# Substitutions in an antibody Fv directed at yeast POP7

The target is the ribonucleases P/MRP protein subunit POP7 from Saccharomyces cerevisiae.

Target sequence: MALKKNTHNKSTKRVTKHPSLKTLTHKQIHTTIFVKSTTPYVSALKRINKFLDSVHKQGSSYVAVLGMGKAVEKTLALGCHFQDQKNKKIEVYTKTIEVLDEVITEGQADIDMESDVEDDDKETQLKKRAVSGVELRIYV

Starting Fv, numbered sequentially along each chain: VH: QVQLVQSGAEVKKPGASVKVSCKAFGYTFTLYFIHWVRQAPGQGLEWVGWIFPGFDFTNYAQKFQGRVTMTRDTSISTAYMELSRLRSDDTAVYYCARFDVDKHALVIWGQGTMVTVSS VL: DIQMTQSPSSVSASVGDRVTIACRASESIYSDVNWYQQRPGKAPQLLIYAASNLQSGVPSRFSGSGSGTDFTLTINSLQPEDFATYYCQQISTLERTFGGGTKLEIK

Modelled complex:
């Protein structure tokens, strides 16, 4: 829990940390792709194809693709590409996970506001919220 | 060449239903979200919901839950929005729009369909 | 549910003027704002995505800025074709909320 400092009429920013997930197994680490809303669609396609080429070596018959929040639409579009254009079997699951937001009230400039909270002059709060998402399973 | 062409204007009585169509041209219909947005005369834009034709997934604005149904027919590249139990304040132009997943924005819009609900 | 408040609701301006339109979110939405232009009798058109990125084909006199809760659309050197209604839209949640709109009228 970050220490709270005095607040002066300042703007509030929200920085979302990575979702809180259970520890992935070794197999899951090498067969699971997280799609961010900022990941270009074509870059995600290429990464999924690369994982599909090697997923057999990890003892899995599918690559898991996770998209949370704003990434949901892109993730579903990626799934449909493999279903319709590559003739792959696709399963889609809905998920809800907790995420931690860093709420920063600035008393002075922050050089890297997206990474963490380290400035003593800043007021920082950590807040939990539930975020909806999808998991695709793209079978070989 | 990418375009969305909507069905013609409708006049309906309160309590009826209306079904507006949105036909897609020039792209792979199943790969893109279709959003529906309405605009009452002299008013602002109001998001109604989306359908993803590839998996037939929908998400509706809370205001329309229970009254709106979005469907599609992939064989003719057409999305539909049906609104039931119409009231006079459902009078609006209804737009379909194609969502761009990298821009997170509605880039291609249909021409709009006027739905008038009057007694 | 995120509310988007636009101001002003209307503005009267002359060709060549600089116009700024504001949009405020009820909670922080990072840079998750789009701006649309709607000319009378026409469908909306995308101008700006992700707060500050110009859509292809949009003149450079348009610019967007802001992050967190406060966002602006600026038109430098207003042209006759810019007389329209402008809408912000939040894209931070799956329920895509629009602002109430700002009507830009010729003086």

All structures and changes in binding described here are computed predictions, not measurements.

Round 1. The starting Fv, the first parent sequence, receives light-chain Y30W in CDR-L1, where the tyrosine only grazes target R14. The substitution is predicted to be neutral and is not kept. The tryptophan lies against target R14 and V15 in a shifted pose, but covering more of this patch apparently adds little.

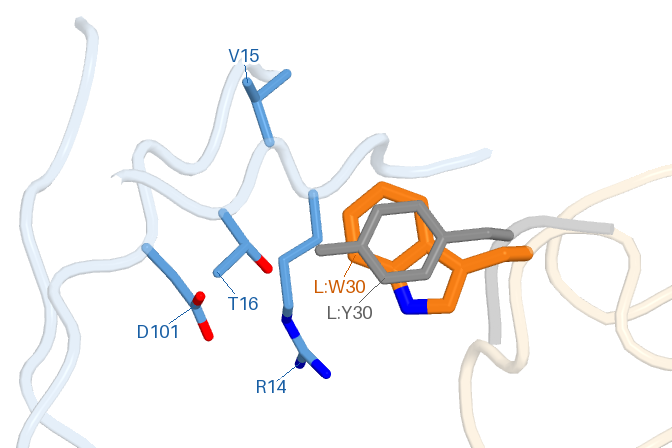
Light-chain Y30W, with the old side chain in gray, the new one in orange and target R14, V15, T16 and D101 in blue. These views use one predicted model apiece and draw its polar contacts as dashes; the description keeps to bonds found in a majority of the models.

Round 2. Heavy-chain F55L alters a CDR-H2 residue whose ring rests on target L76, G79, C80, I90 and V92. The predicted effect is neutral, and the parent sequence stands. Leucine retains only L76 and I90, while the pose moves and contacts form elsewhere, including heavy-chain W50 with target E73. These may offset the lost packing.

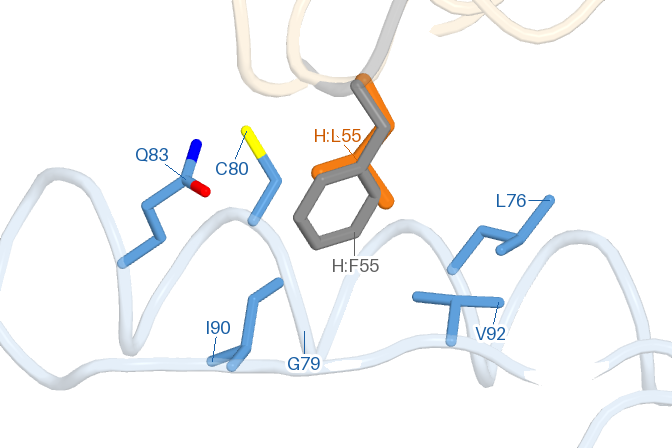
Heavy-chain F55L with target L76, G79, C80, Q83, I90 and V92.

Round 3. In CDR-H3, heavy-chain H104S replaces a histidine that leans on target K70 and hydrogen-bonds to its backbone. This is predicted to be strongly deleterious, so histidine stays. The variant cannot be placed reliably on the target, which leaves its contacts unknown. Serine may be too short to fill the space the ring occupies.

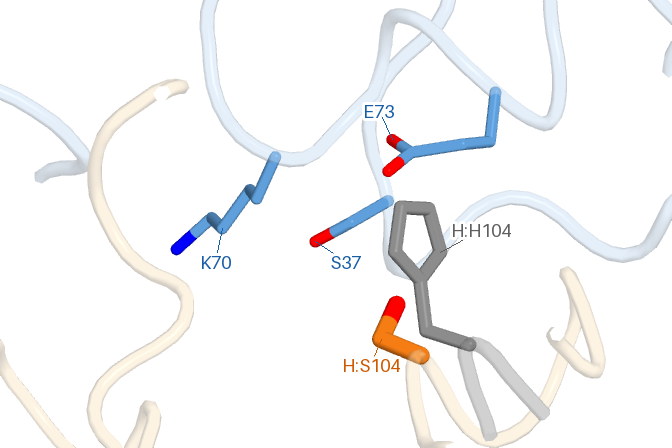
Heavy-chain H104S with target S37, K70 and E73.

Round 4. Heavy-chain F57I changes a CDR-H2 phenylalanine that touches target L76 and V92. It is predicted to be neutral and is not adopted in this round. The pose shifts, isoleucine keeps only L76, and heavy-chain H104 reaches target S37. An aliphatic side chain seems sufficient at this part of the hydrophobic patch.

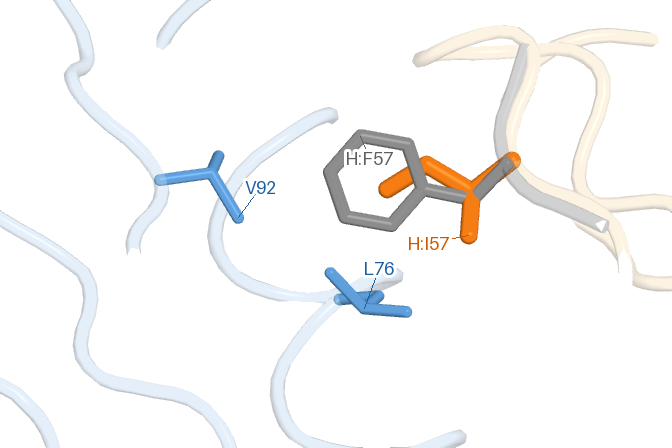
Heavy-chain F57I with target L76 and V92.

Round 5. Heavy-chain H104W enlarges the residue that contacts target K70 and bonds to its backbone. The prediction is deleterious, and the substitution is dropped. No dependable pose emerges, so it is only a conjecture that the double ring is too bulky for the site.

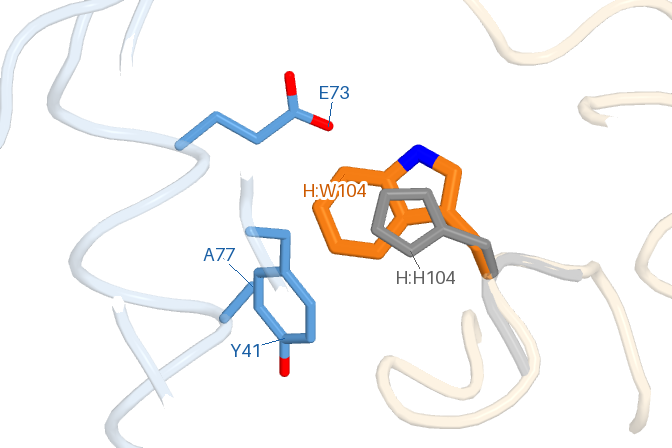
Heavy-chain H104W with target Y41, E73 and A77, the old binder overlaid on the new pose.

Round 6. Light-chain S92E puts an acid in CDR-L3, where serine makes faint contact with target K70. It is predicted to be deleterious, and serine remains. The glutamate forms salt bridges with target R14 and K70 and a hydrogen bond to N9. However, heavy-chain F55 loses its packing with target I90, as does heavy-chain H104 with K70. Charged groups pay to shed water, and the new pairs may not cover both that cost and the lost packing.

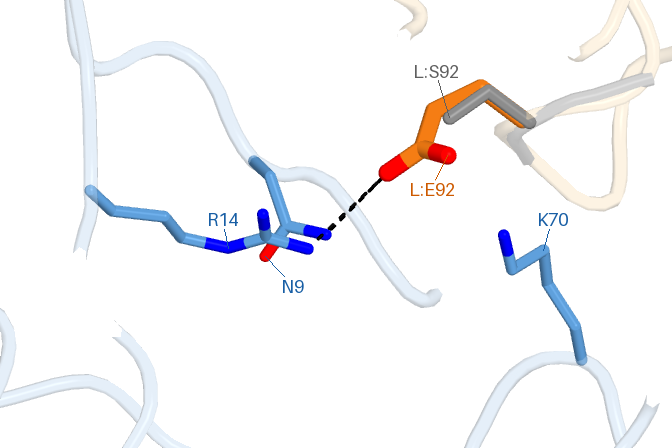
Light-chain S92E with target N9, R14 and K70, the old binder overlaid on the new pose.

Round 7. Light-chain Y30D exchanges the tyrosine that skims target R14 for a small acid. Its predicted effect on this parent sequence is neutral, so tyrosine is retained. In an altered pose, the aspartate touches target K5 and T7 and hydrogen-bonds to the T7 backbone. Light-chain E27 pairs with target K4, but light-chain R24 approaches the like-charged target K10, so gains and penalties may cancel.

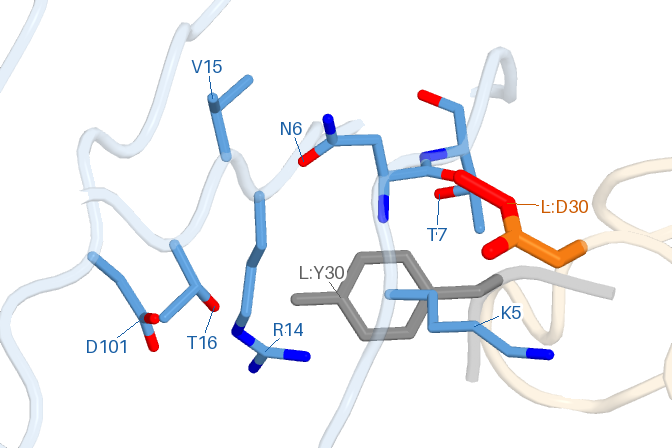
Light-chain Y30D with target K5, N6, T7, R14, V15, T16 and D101.

Round 8. Light-chain S28E changes a CDR-L1 serine that has no consistent contact with the target. This is predicted to be neutral and is set aside. The glutamate meets target V15, and the repositioned Fv brings heavy-chain W50 against target V72 and E73. The contacts do not explain why these additions bring no gain.

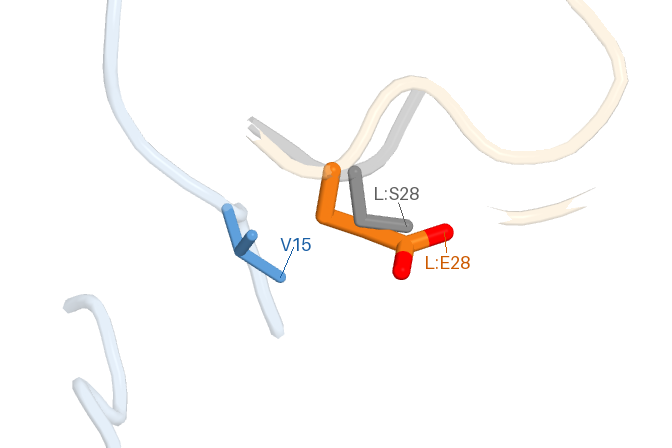
Light-chain S28E with target V15, the old binder overlaid on the new pose.

Round 9. Heavy-chain H104F swaps the histidine at target K70 for a nonpolar ring. The predicted result is neutral, leaving the parent sequence as it is. Phenylalanine gives up the backbone hydrogen bond but sits against target K70 and E73 in a shifted pose. Taken with serine and tryptophan, this suggests that a single ring of about this size matters more than the bond.

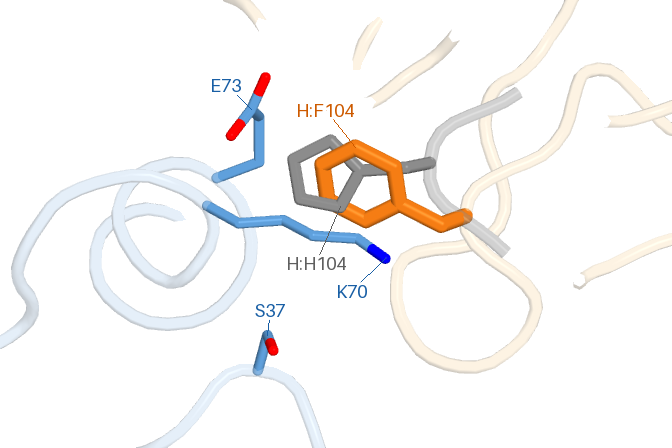
Heavy-chain H104F with target S37, K70 and E73.

Round 10. Light-chain I91Y replaces a CDR-L3 isoleucine in marginal contact with target K70. The substitution is predicted to be beneficial and enters the parent sequence. Tyrosine also only grazes K70, but heavy-chain H104 moves its packing from target K70 to S37, and heavy-chain F55 gains target Q83. The benefit may be indirect, arising from how the neighbouring loops settle.

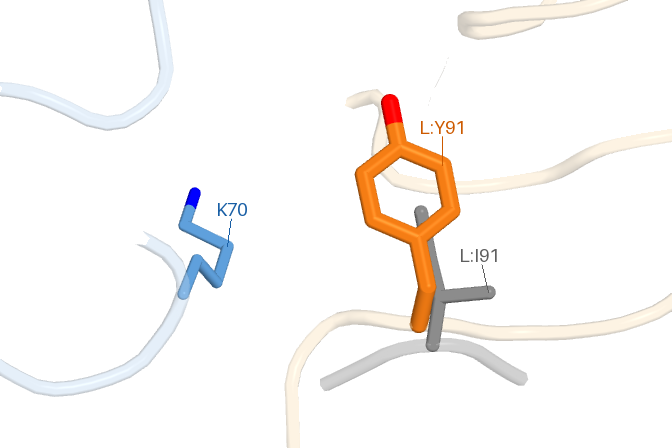
Light-chain I91Y with target K70.

Round 11. Heavy-chain V101E introduces a charge in CDR-H3, where valine nestles among target Y41, E73 and K74. It is predicted to be strongly deleterious and is rejected. No trustworthy pose is available. A plausible cause is that the carboxylate would be partly buried near two other acids, target E73 and heavy-chain D102.

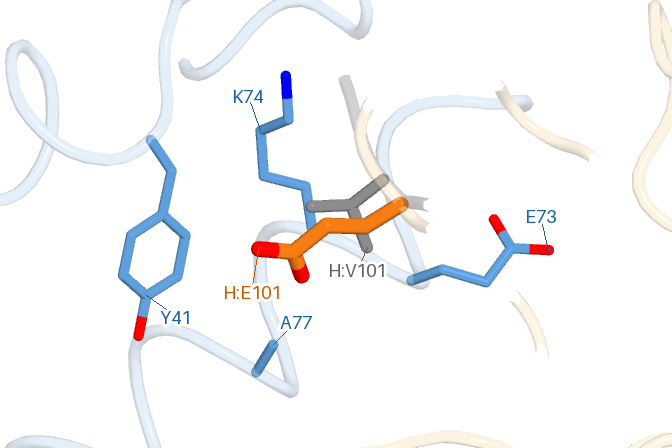
Heavy-chain V101E with target Y41, E73, K74 and A77.

Round 12. Heavy-chain F57I, now alongside light-chain Y91, again replaces the ring touching target L76 and V92. Here it is predicted to be slightly beneficial and is carried forward. Isoleucine contacts L76 alone, and the shifted pose sheds other contacts, including heavy-chain F55 with target Q83. These losses do not account for the small gain, which may depend on the changed background.

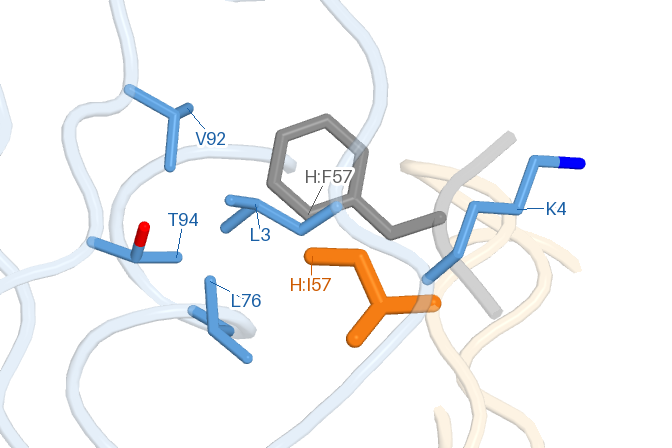
Heavy-chain F57I with target L3, K4, L76, V92 and T94.

Round 13. Heavy-chain F33Y adds a hydroxyl to the CDR-H1 ring that lies across target E73 and L76. The change is predicted to be deleterious, so phenylalanine stays. Tyrosine still touches E73 and hydrogen-bonds to its backbone, but leaves L76. As the pose moves, heavy-chain I57 also loses target L76 and heavy-chain F55 loses target V92. The polar bond seems a poor exchange for this hydrophobic packing.

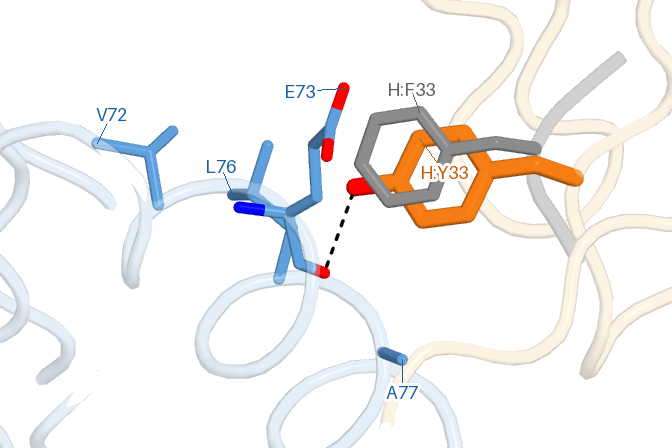
Heavy-chain F33Y with target V72, E73, L76 and A77.

Round 14. Light-chain L94Y alters a CDR-L3 leucine resting against target H8. The prediction is neutral, and leucine is retained. Tyrosine finds no lasting partner, while a shift in pose adds contacts such as a salt bridge between light-chain E27 and target K10. Contacts with the target's N-terminal stretch appear largely interchangeable.

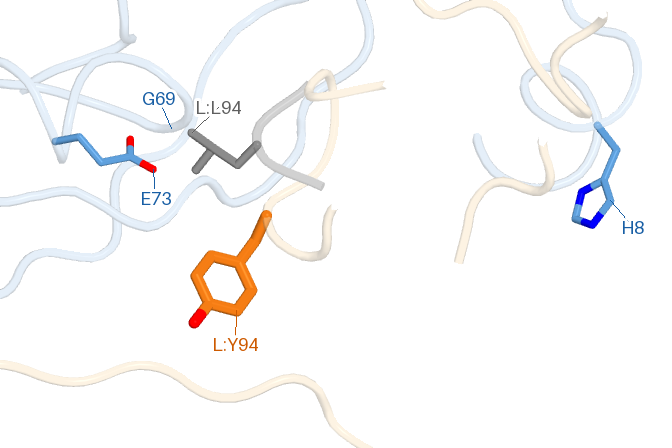
Light-chain L94Y with target H8, G69 and E73.

Round 15. Heavy-chain F33K places a positive charge where phenylalanine covers target E73 and L76. It is predicted to be strongly deleterious and is discarded. Lysine forms a salt bridge with E73 but does not contact L76, and in the shifted pose heavy-chain D102 loses target P40. As with tyrosine, a polar link to E73 apparently cannot replace a nonpolar ring spanning both residues.

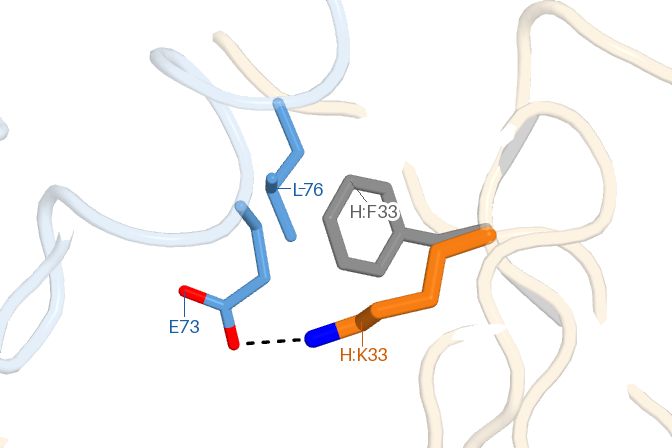
Heavy-chain F33K with target E73 and L76.

Round 16. Light-chain Y30D is applied to the current parent sequence, in which the tyrosine has no stable target contact. It is predicted to be beneficial and is kept. The pose changes, and the aspartate just reaches target K70. An acid near that lysine may add electrostatic attraction. In round 7 the same aspartate lies by target K5 and T7 instead, which could explain the different outcome.

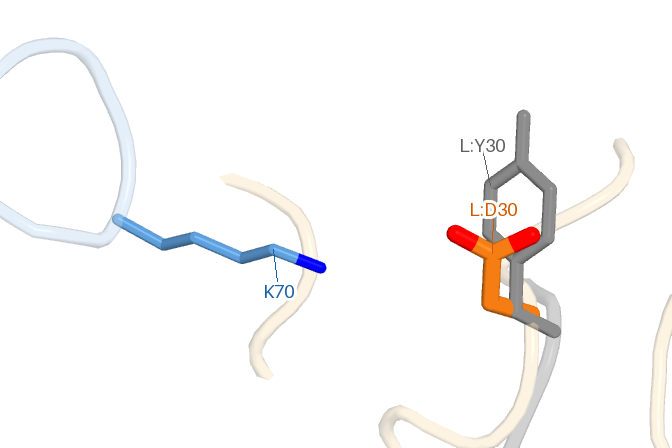
Light-chain Y30D with target K70.

Round 17. Heavy-chain F52V shrinks a CDR-H2 residue that presses on target L76, A77 and C80. The predicted effect is beneficial, and valine joins the parent sequence. It only brushes L76 and C80, but the Fv resettles. Heavy-chain F33 gains target A77, heavy-chain W50 hydrogen-bonds to target E73, and the heavy-chain G54 backbone bonds to target Q83, although heavy-chain V101 loses E73. Removing bulk may let the surrounding residues fit the target helix better.

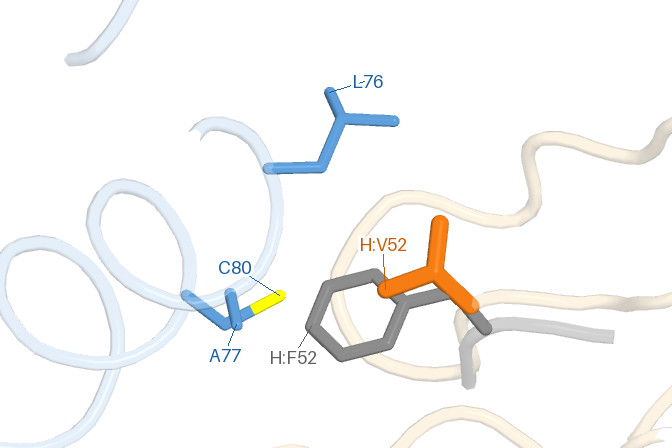
Heavy-chain F52V with target L76, A77 and C80.

Round 18. Light-chain Y91Q replaces the tyrosine at the fringe of target K70. This is predicted to be neutral, so tyrosine remains. Glutamine hydrogen-bonds to K70 and heavy-chain H35 to target E73, while heavy-chain H104 loses its hold on target S37. The trade appears even, suggesting that position 91 does not require an aromatic ring.

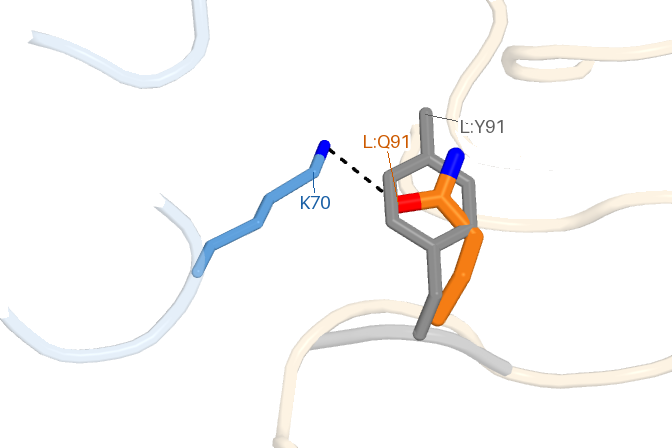
Light-chain Y91Q with target K70, the old binder overlaid on the new pose.

The best design carries heavy-chain F52V and F57I with light-chain Y30D and I91Y. Its predicted binding is far better than that of the starting Fv, and its interface is modelled with confidence.

Final sequence: VH: QVQLVQSGAEVKKPGASVKVSCKAFGYTFTLYFIHWVRQAPGQGLEWVGWIVPGFDITNYAQKFQGRVTMTRDTSISTAYMELSRLRSDDTAVYYCARFDVDKHALVIWGQGTMVTVSS VL: DIQMTQSPSSVSASVGDRVTIACRASESIDSDVNWYQQRPGKAPQLLIYAASNLQSGVPSRFSGSGSGTDFTLTINSLQPEDFATYYCQQYSTLERTFGGGTKLEIK

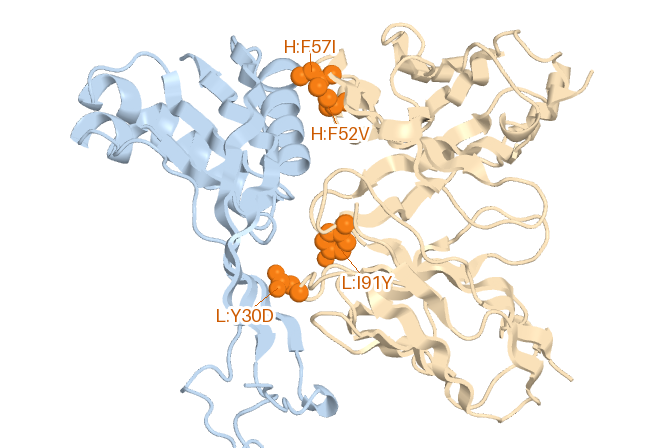
The final complex, with the target in pale blue, the binder in pale orange and side chains that differ from the start as orange spheres.

The predictions favor a binder that covers the helical target surface from V72 to Q85 with hydrophobic side chains. Heavy-chain F33 spans target E73, L76 and A77, and fares better than either polar replacement. Heavy-chain F55 and I57 extend this cover from target L76 to the strand at V92, and both positions accept aliphatic residues. Heavy-chain position 52 does better with valine than with phenylalanine. In CDR-H3, the predictions favor a small nonpolar residue over an acid at heavy-chain 101, and a single ring, histidine or phenylalanine, at heavy-chain 104.

Around that core, the final model pairs heavy-chain D102 with target K74, light-chain D32 with target K70 and light-chain R96 with target E73, though no round tests these pairs directly. Near target K70, the predictions favor tyrosine or glutamine at light-chain 91 and, in the later background, aspartate at light-chain 30. They disfavor glutamate at light-chain 92 and, more broadly, new salt bridges or hydrogen bonds that cost hydrophobic packing at heavy-chain F33. Added contacts with the target's N-terminal stretch vary from pose to pose and bring no consistent predicted benefit.